User: An arginine stands out from a helix of my target, near acidic and hydrophobic side chains. The target is a DUF86 domain-containing protein from Candidatus Methanollivieraceae, and the binder is a nanobody.

Target: MNELTRALVEALQKDLGFLAKGVIAHSCEEIEKNDSNLKKEDLPILFDHVEKRIAFIKDEITARRIVGQLSDRFG

Starting binder: QVQLVESGGGLVQAGGSLTLSCVASGRTDSIKAMGWFRQAPGKEREFVAAIRWYTDSTNYADSVKGRFTISRDDAKNTVYLQMNSLKPEETAVYYCAAQDSYGKLSDISSYAYWGQGTQVTVSS

How do they meet?

Expert: All structures and binding outcomes here come from modeled complexes, not measurements. Numbering each chain sequentially, with no antibody scheme, that arginine is target Arg64. The binder's CDR1 and CDR2 loops reach it, while CDR3 lies against target Phe47, Glu51, Val67 and Ser71. Each design is compared with the reference, the best so far, initially your starting binder.

User: Take arginine in place of binder Ser101, a CDR3 residue with no steady target contact. Is the complex more or less stable?

Expert: Less stable, by prediction. No reliable pose emerges, so contacts cannot explain why. The reference stays.

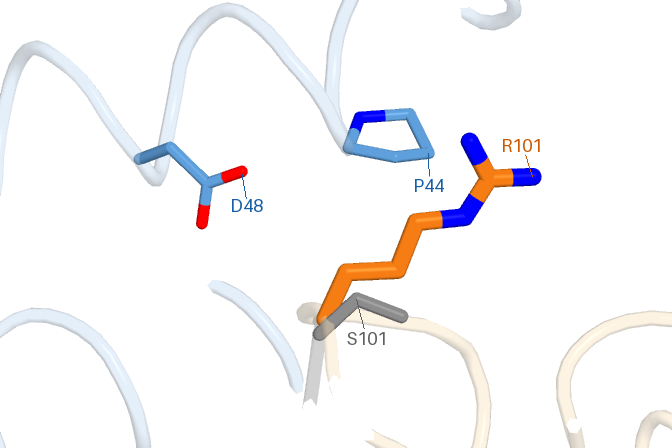
Arginine in place of Ser101 near target Pro44 and Asp48, with the old side chain gray, the new one orange and target residues blue. The close-ups each come from a single predicted structure, whose polar contacts are dashed; the discussion ignores those that don't recur across predictions.

User: Next come phenylalanine in place of Asp29 and alanine in place of Thr55. Asp29 makes a backbone hydrogen bond with target Arg64; Thr55 rests on Gly68 and Gln69 and hydrogen-bonds to Asp72. Is the target bound less tightly?

Expert: No, about equally tightly in the prediction, though the pose is uncertain. Those contacts may be dispensable, but neither replacement is kept.

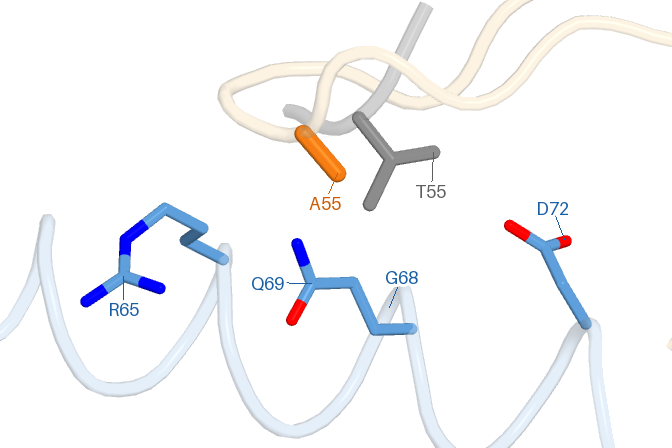
Alanine in place of Thr55, with target Arg65, Gly68, Gln69 and Asp72.

User: Consider leucine in place of Tyr54 and tryptophan in place of Tyr102. Tyr54, in CDR2, lies against target Arg64 and hydrogen-bonds to it. Tyr102, in CDR3, covers Phe47, Glu51, Val67 and Ser71, hydrogen-bonding to Glu51. Is affinity intact?

Expert: Predicted affinity actually rises greatly, making this the reference. Trp102 retains the tyrosine's contacts and adds target Asp48, Arg64 and Gly68. Leu54 still leans on Arg64, without the hydrogen bond. Binder Lys32 gains a salt bridge to Asp48, Thr55 shifts toward Arg64, and Asp29 loses its bond. The larger indole plausibly fills the surface between the helices better, although the two replacements share the credit.

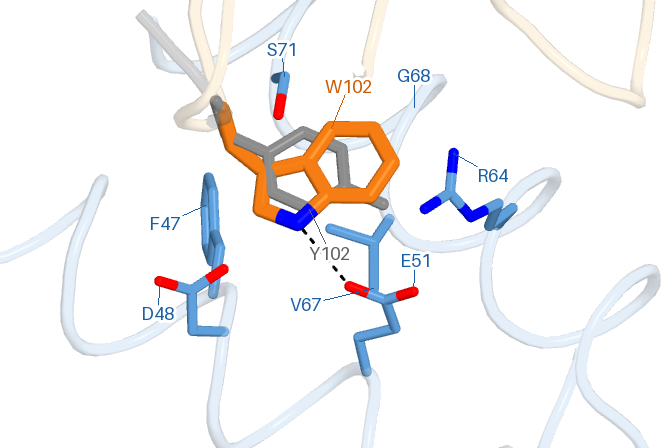
Tryptophan in place of Tyr102 among target Phe47, Asp48, Glu51, Arg64, Val67, Gly68 and Ser71.

User: What about aspartate in place of Lys32 and arginine in place of Trp53? Lys32, in CDR1, pairs with target Asp48 and Glu51 but sits near the positive Arg64, which Trp53 grazes. Is that beneficial?

Expert: No, it is predicted to be very detrimental, with no dependable pose. Aspartate probably turns attraction to the target's acids into repulsion, and the new arginine may repel Arg64.

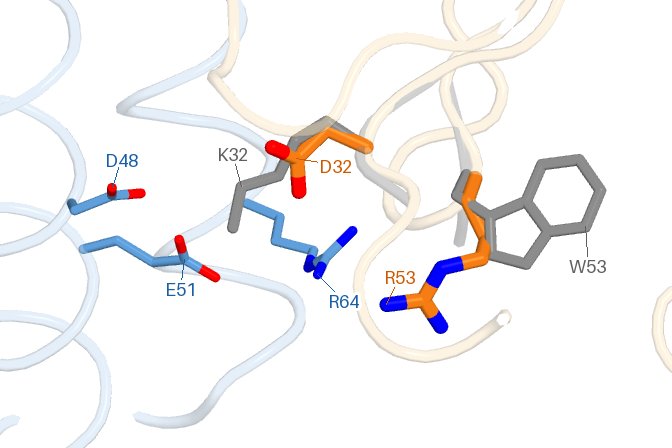
Aspartate in place of Lys32 and arginine in place of Trp53, overlaid on the reference pose with target Asp48, Glu51 and Arg64.

User: Now take tryptophan in place of Thr55, which touches target Arg64 and Arg65, and tyrosine in place of Trp102, which spans both helices. Does that do anything to binding?

Expert: Yes, it sharply weakens predicted binding, and the pose is unresolved. Tyrosine likely covers less surface, while tryptophan may crowd the arginines.

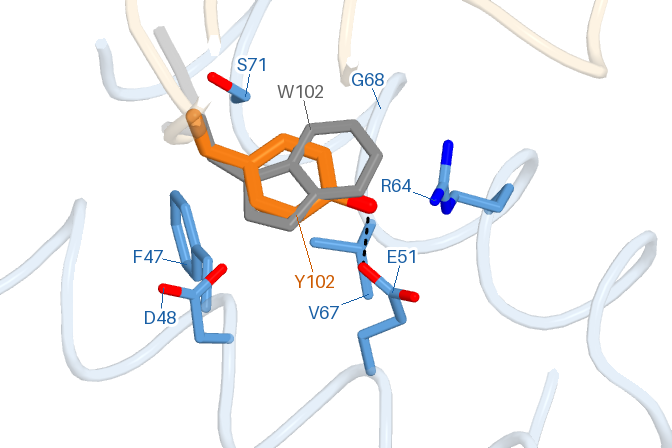
Tyrosine in place of Trp102, with target residues including Phe47, Glu51 and Val67.

User: With leucine in place of that central Trp102 and proline in place of Leu105, which brushes target Asp72, how does stability change?

Expert: The modeled complex is far less stable, with no convincing pose. Leucine lacks the indole's breadth and hydrogen-bond donor, and proline may distort CDR3.

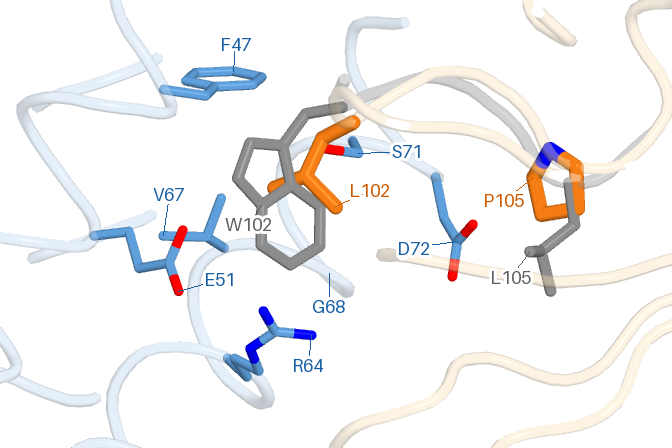
Leucine in place of Trp102 and proline in place of Leu105, overlaid on the reference pose near target Phe47, Val67 and Asp72.

User: Does phenylalanine in place of Leu54, which rests on target Arg64, loosen the hold?

Expert: Yes, the predicted hold is looser. Phe54 still meets Arg64, but binder Lys32 loses target Asp48, Thr55 slides back to Gly68 and Gln69, and Asp29 regains its bond. That resembles the starting arrangement, suggesting that an aromatic ring here seats the binder less well.

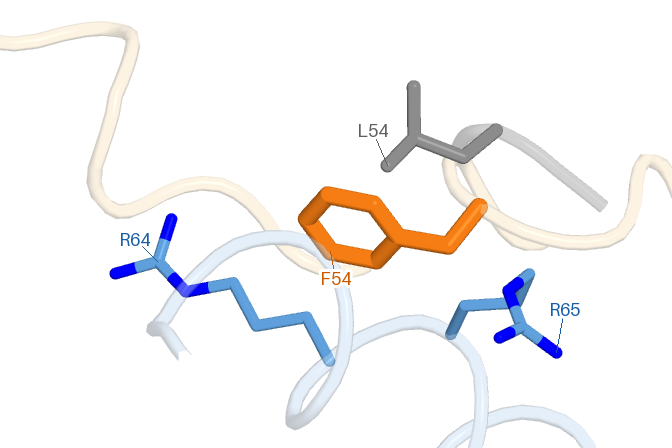
Phenylalanine in place of Leu54 beside target Arg64 and Arg65, with the old binder laid onto the new pose.

User: Suppose we use glutamate in place of Lys32, the partner of target Asp48 and Glu51, and leucine in place of Lys104, which lies on Asp72 and Gly75. Does affinity survive?

Expert: No, computed affinity falls steeply and the pose is doubtful. Both replacements remove positive charge beside target acids, a likely cost.

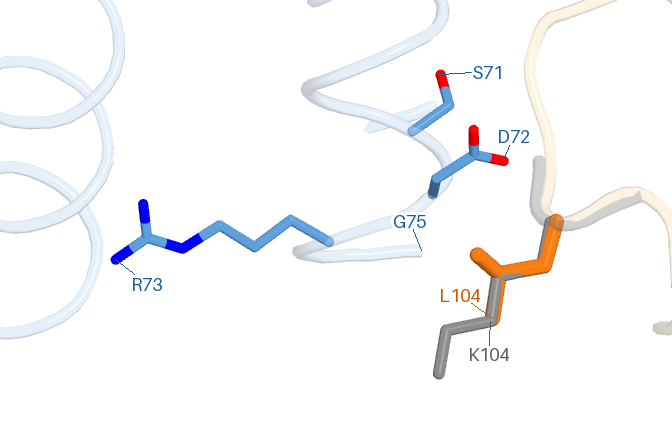
Leucine in place of Lys104, overlaid on the reference pose near target Asp72 and Gly75.

User: Ile31 skims target Arg64, and Leu54 lies against it. Do leucine in place of Ile31 and glutamate in place of Leu54 help?

Expert: No, they are expected to hurt badly, and no trustworthy pose appears. Glutamate could in principle pair with Arg64, but this spot may prefer nonpolar contact with the arginine's hydrocarbon stem. The replacement at 31 could also contribute.

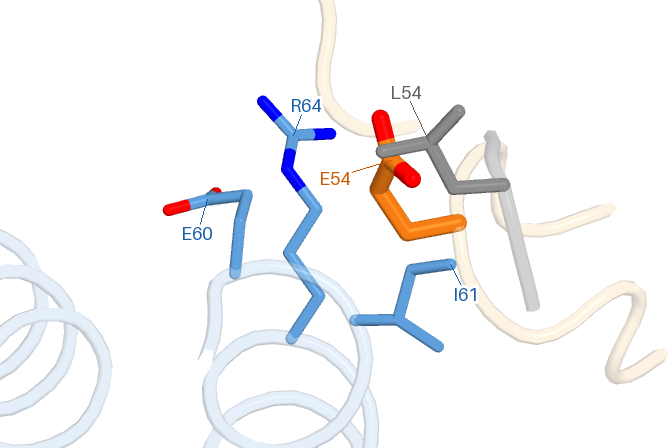
Glutamate in place of Leu54, overlaid on the reference pose with target Glu60, Ile61 and Arg64.

User: Arg52, in CDR2, touches target Gly68 and forms a salt bridge with Asp72, where Lys104 also sits. Do histidine in place of Arg52 and leucine in place of Lys104 matter?

Expert: Yes, modeled binding is much weaker, without a settled pose. Histidine is shorter and mostly neutral, so together these probably deprive Asp72 of its positive neighbors.

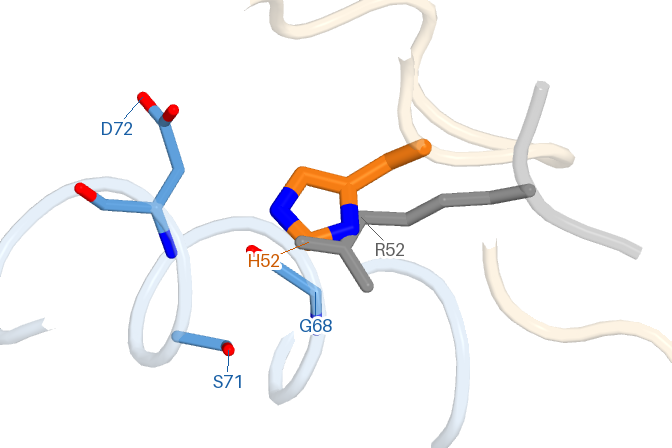
Histidine in place of Arg52, with target Gly68, Ser71 and Asp72.

User: Is the complex more or less stable with phenylalanine in place of Leu105, at the edge of target Asp72?

Expert: Less stable, the model predicts. Phe105 likewise only brushes Asp72. Binder Ser57 now reaches that residue, but Lys32 loses target Asp48 and Thr55 leaves the arginines. The bulkier ring may shift the binder while adding little contact itself.

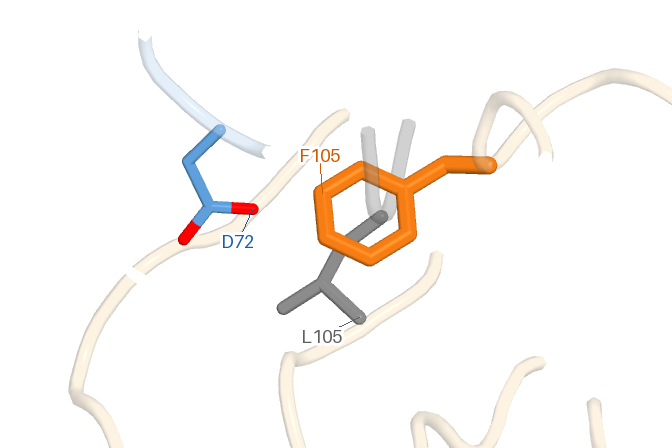
Phenylalanine in place of Leu105 beside target Asp72.

User: Take glycine in place of Ser101, now grazing target Pro44, and tyrosine in place of the helix-spanning Trp102. Is binding less tight?

Expert: Yes, less tight by prediction. Gly101 just reaches target Asp48. Tyr102 keeps the Glu51 hydrogen bond but misses Asp48, Arg64 and Gly68, and binder Lys32 loses Asp48 too. The smaller footprint is a plausible cause, though glycine may also loosen the loop.

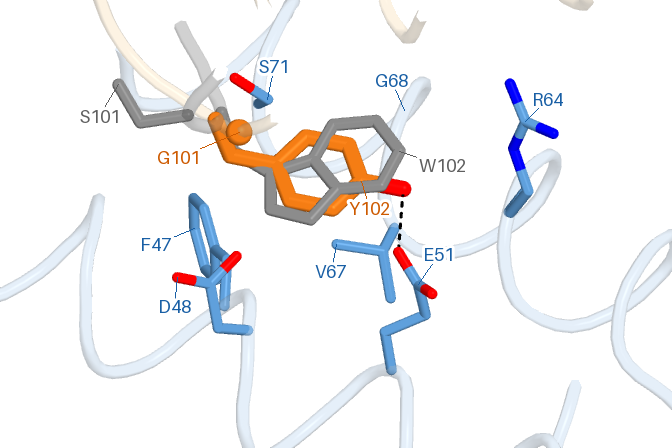
Glycine in place of Ser101 and tyrosine in place of Trp102, near target Phe47, Asp48, Glu51 and Arg64.

User: Is affinity preserved with tyrosine in place of Leu54, against target Arg64, and leucine in place of Gly103, which skims Ser71?

Expert: No, predicted affinity drops. Tyr54 restores its hydrogen bond to target Arg64, and Leu103 reaches Pro44, yet binder Thr55 returns to Gly68 and Gln69. Phenylalanine at 54 produces the same shift, so the ring is suspect, though Leu103 may share the blame.

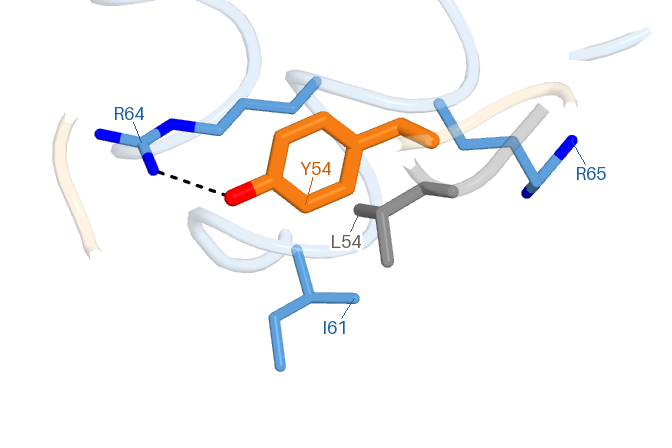
Tyrosine in place of Leu54 near target Ile61, Arg64 and Arg65, with the old binder laid onto the new pose.

User: Is there any benefit from leucine in place of Trp102, at the center of the site, and asparagine in place of Lys104, over target Asp72 and Gly75?

Expert: No, the predicted harm is large, and the pose is unreliable. Losing both the broad ring and a charge near Asp72 probably leaves CDR3 little grip.

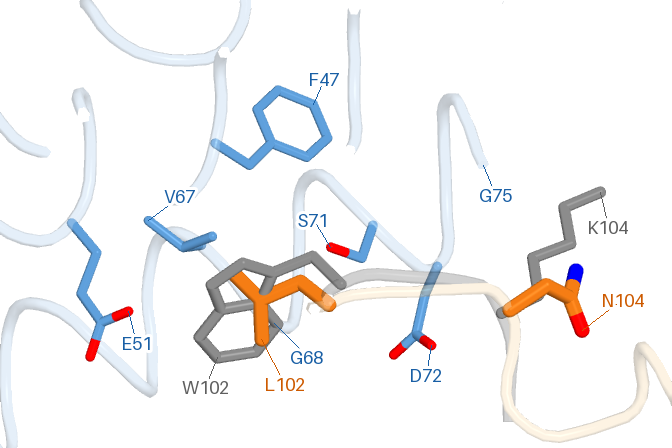
Leucine in place of Trp102 and asparagine in place of Lys104, overlaid on the reference pose near target Phe47, Val67, Asp72 and Gly75.

User: On this reference, where Ser101 lightly touches target Pro44, does arginine in place of Ser101 do anything?

Expert: Yes, it strengthens predicted binding and becomes the reference. Arg101 settles against target Pro44, while binder Trp102 gives up Ser71. The same replacement sets the starting binder back, so its long side chain may help only in the pose that comes with Leu54 and Trp102.

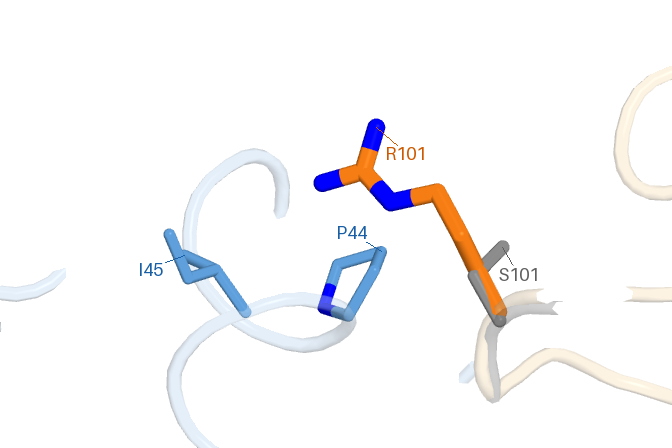
Arginine in place of Ser101 beside target Pro44 and Ile45.

User: Leu54 now contacts target Ile61 and Arg64, and Trp102 hydrogen-bonds to both Asp48 and Glu51. With glycine in place of Leu54 and tyrosine in place of Trp102, is the complex more or less stable?

Expert: Much less stable in the prediction, with no clear pose. Both side chains shrink, presumably sacrificing packing around target Arg64.

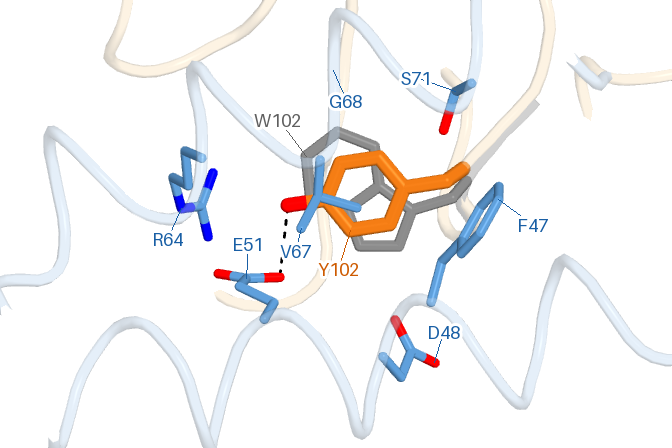
Tyrosine in place of Trp102, with target residues including Asp48, Glu51 and Arg64.

User: Consider valine in place of Asp100 and lysine in place of Asp107, both CDR3 residues without steady target contacts. Is the target held less tightly?

Expert: No, more tightly by prediction, so this becomes the reference. Val100 still has no stable contact and Lys107 only grazes target Gly75, but binder Leu105 gains a backbone hydrogen bond to Asp72. Direct contacts explain little; a more positive or reshaped loop may suit the acidic site.

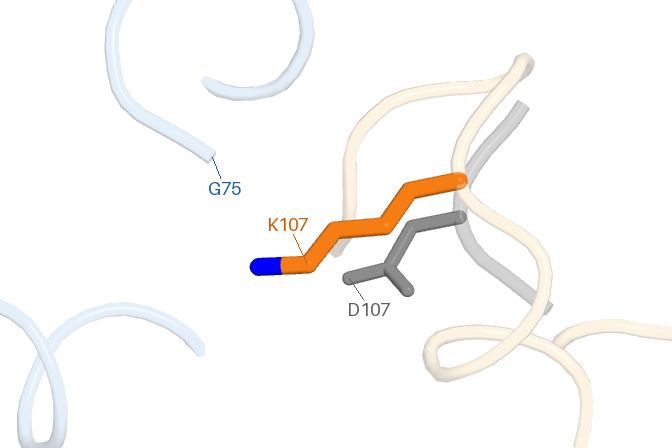
Lysine in place of Asp107 near target Gly75.

User: Which design is best overall, and what does this target want?

Expert: That last one, predicted to bind far better than the start, with a confidently modeled interface. It carries Leu54, Val100, Arg101, Trp102 and Lys107.

Final binder: QVQLVESGGGLVQAGGSLTLSCVASGRTDSIKAMGWFRQAPGKEREFVAAIRWLTDSTNYADSVKGRFTISRDDAKNTVYLQMNSLKPEETAVYYCAAQVRWGKLSKISSYAYWGQGTQVTVSS

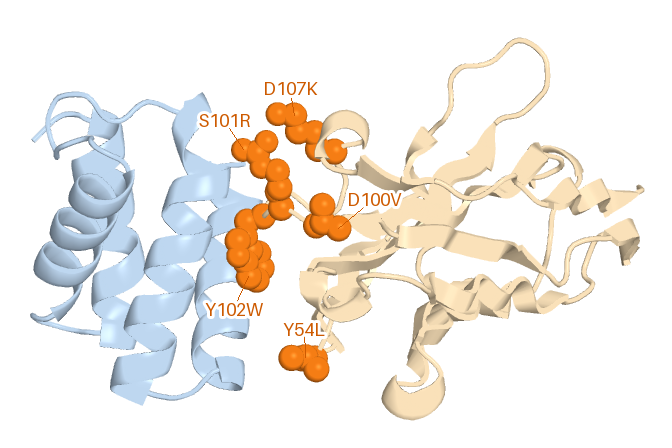
The whole final complex, with the target pale blue, the binder pale orange and side chains differing from the start as orange spheres.

The predictions favor tryptophan at binder position 102, covering target Phe47, Arg64, Val67 and Gly68 and hydrogen-bonding to Asp48 and Glu51. At 54 they favor leucine against target Ile61 and Arg64, with Thr55 alongside on Arg64 and Arg65. Positive side chains surround this core: binder Lys32 for target Asp48 and Glu51, and binder Arg52 and Lys104 for target Asp72. In this setting, binder Arg101 adds packing on Pro44, and Val100 and Lys107 help as a pair.

They argue against acids at binder position 32, smaller residues at 102, aromatics, glutamate or glycine at 54, phenylalanine or proline at 105, and removing the charge at 52 or 104. Most of these preferences come from paired replacements, so their individual weight remains uncertain.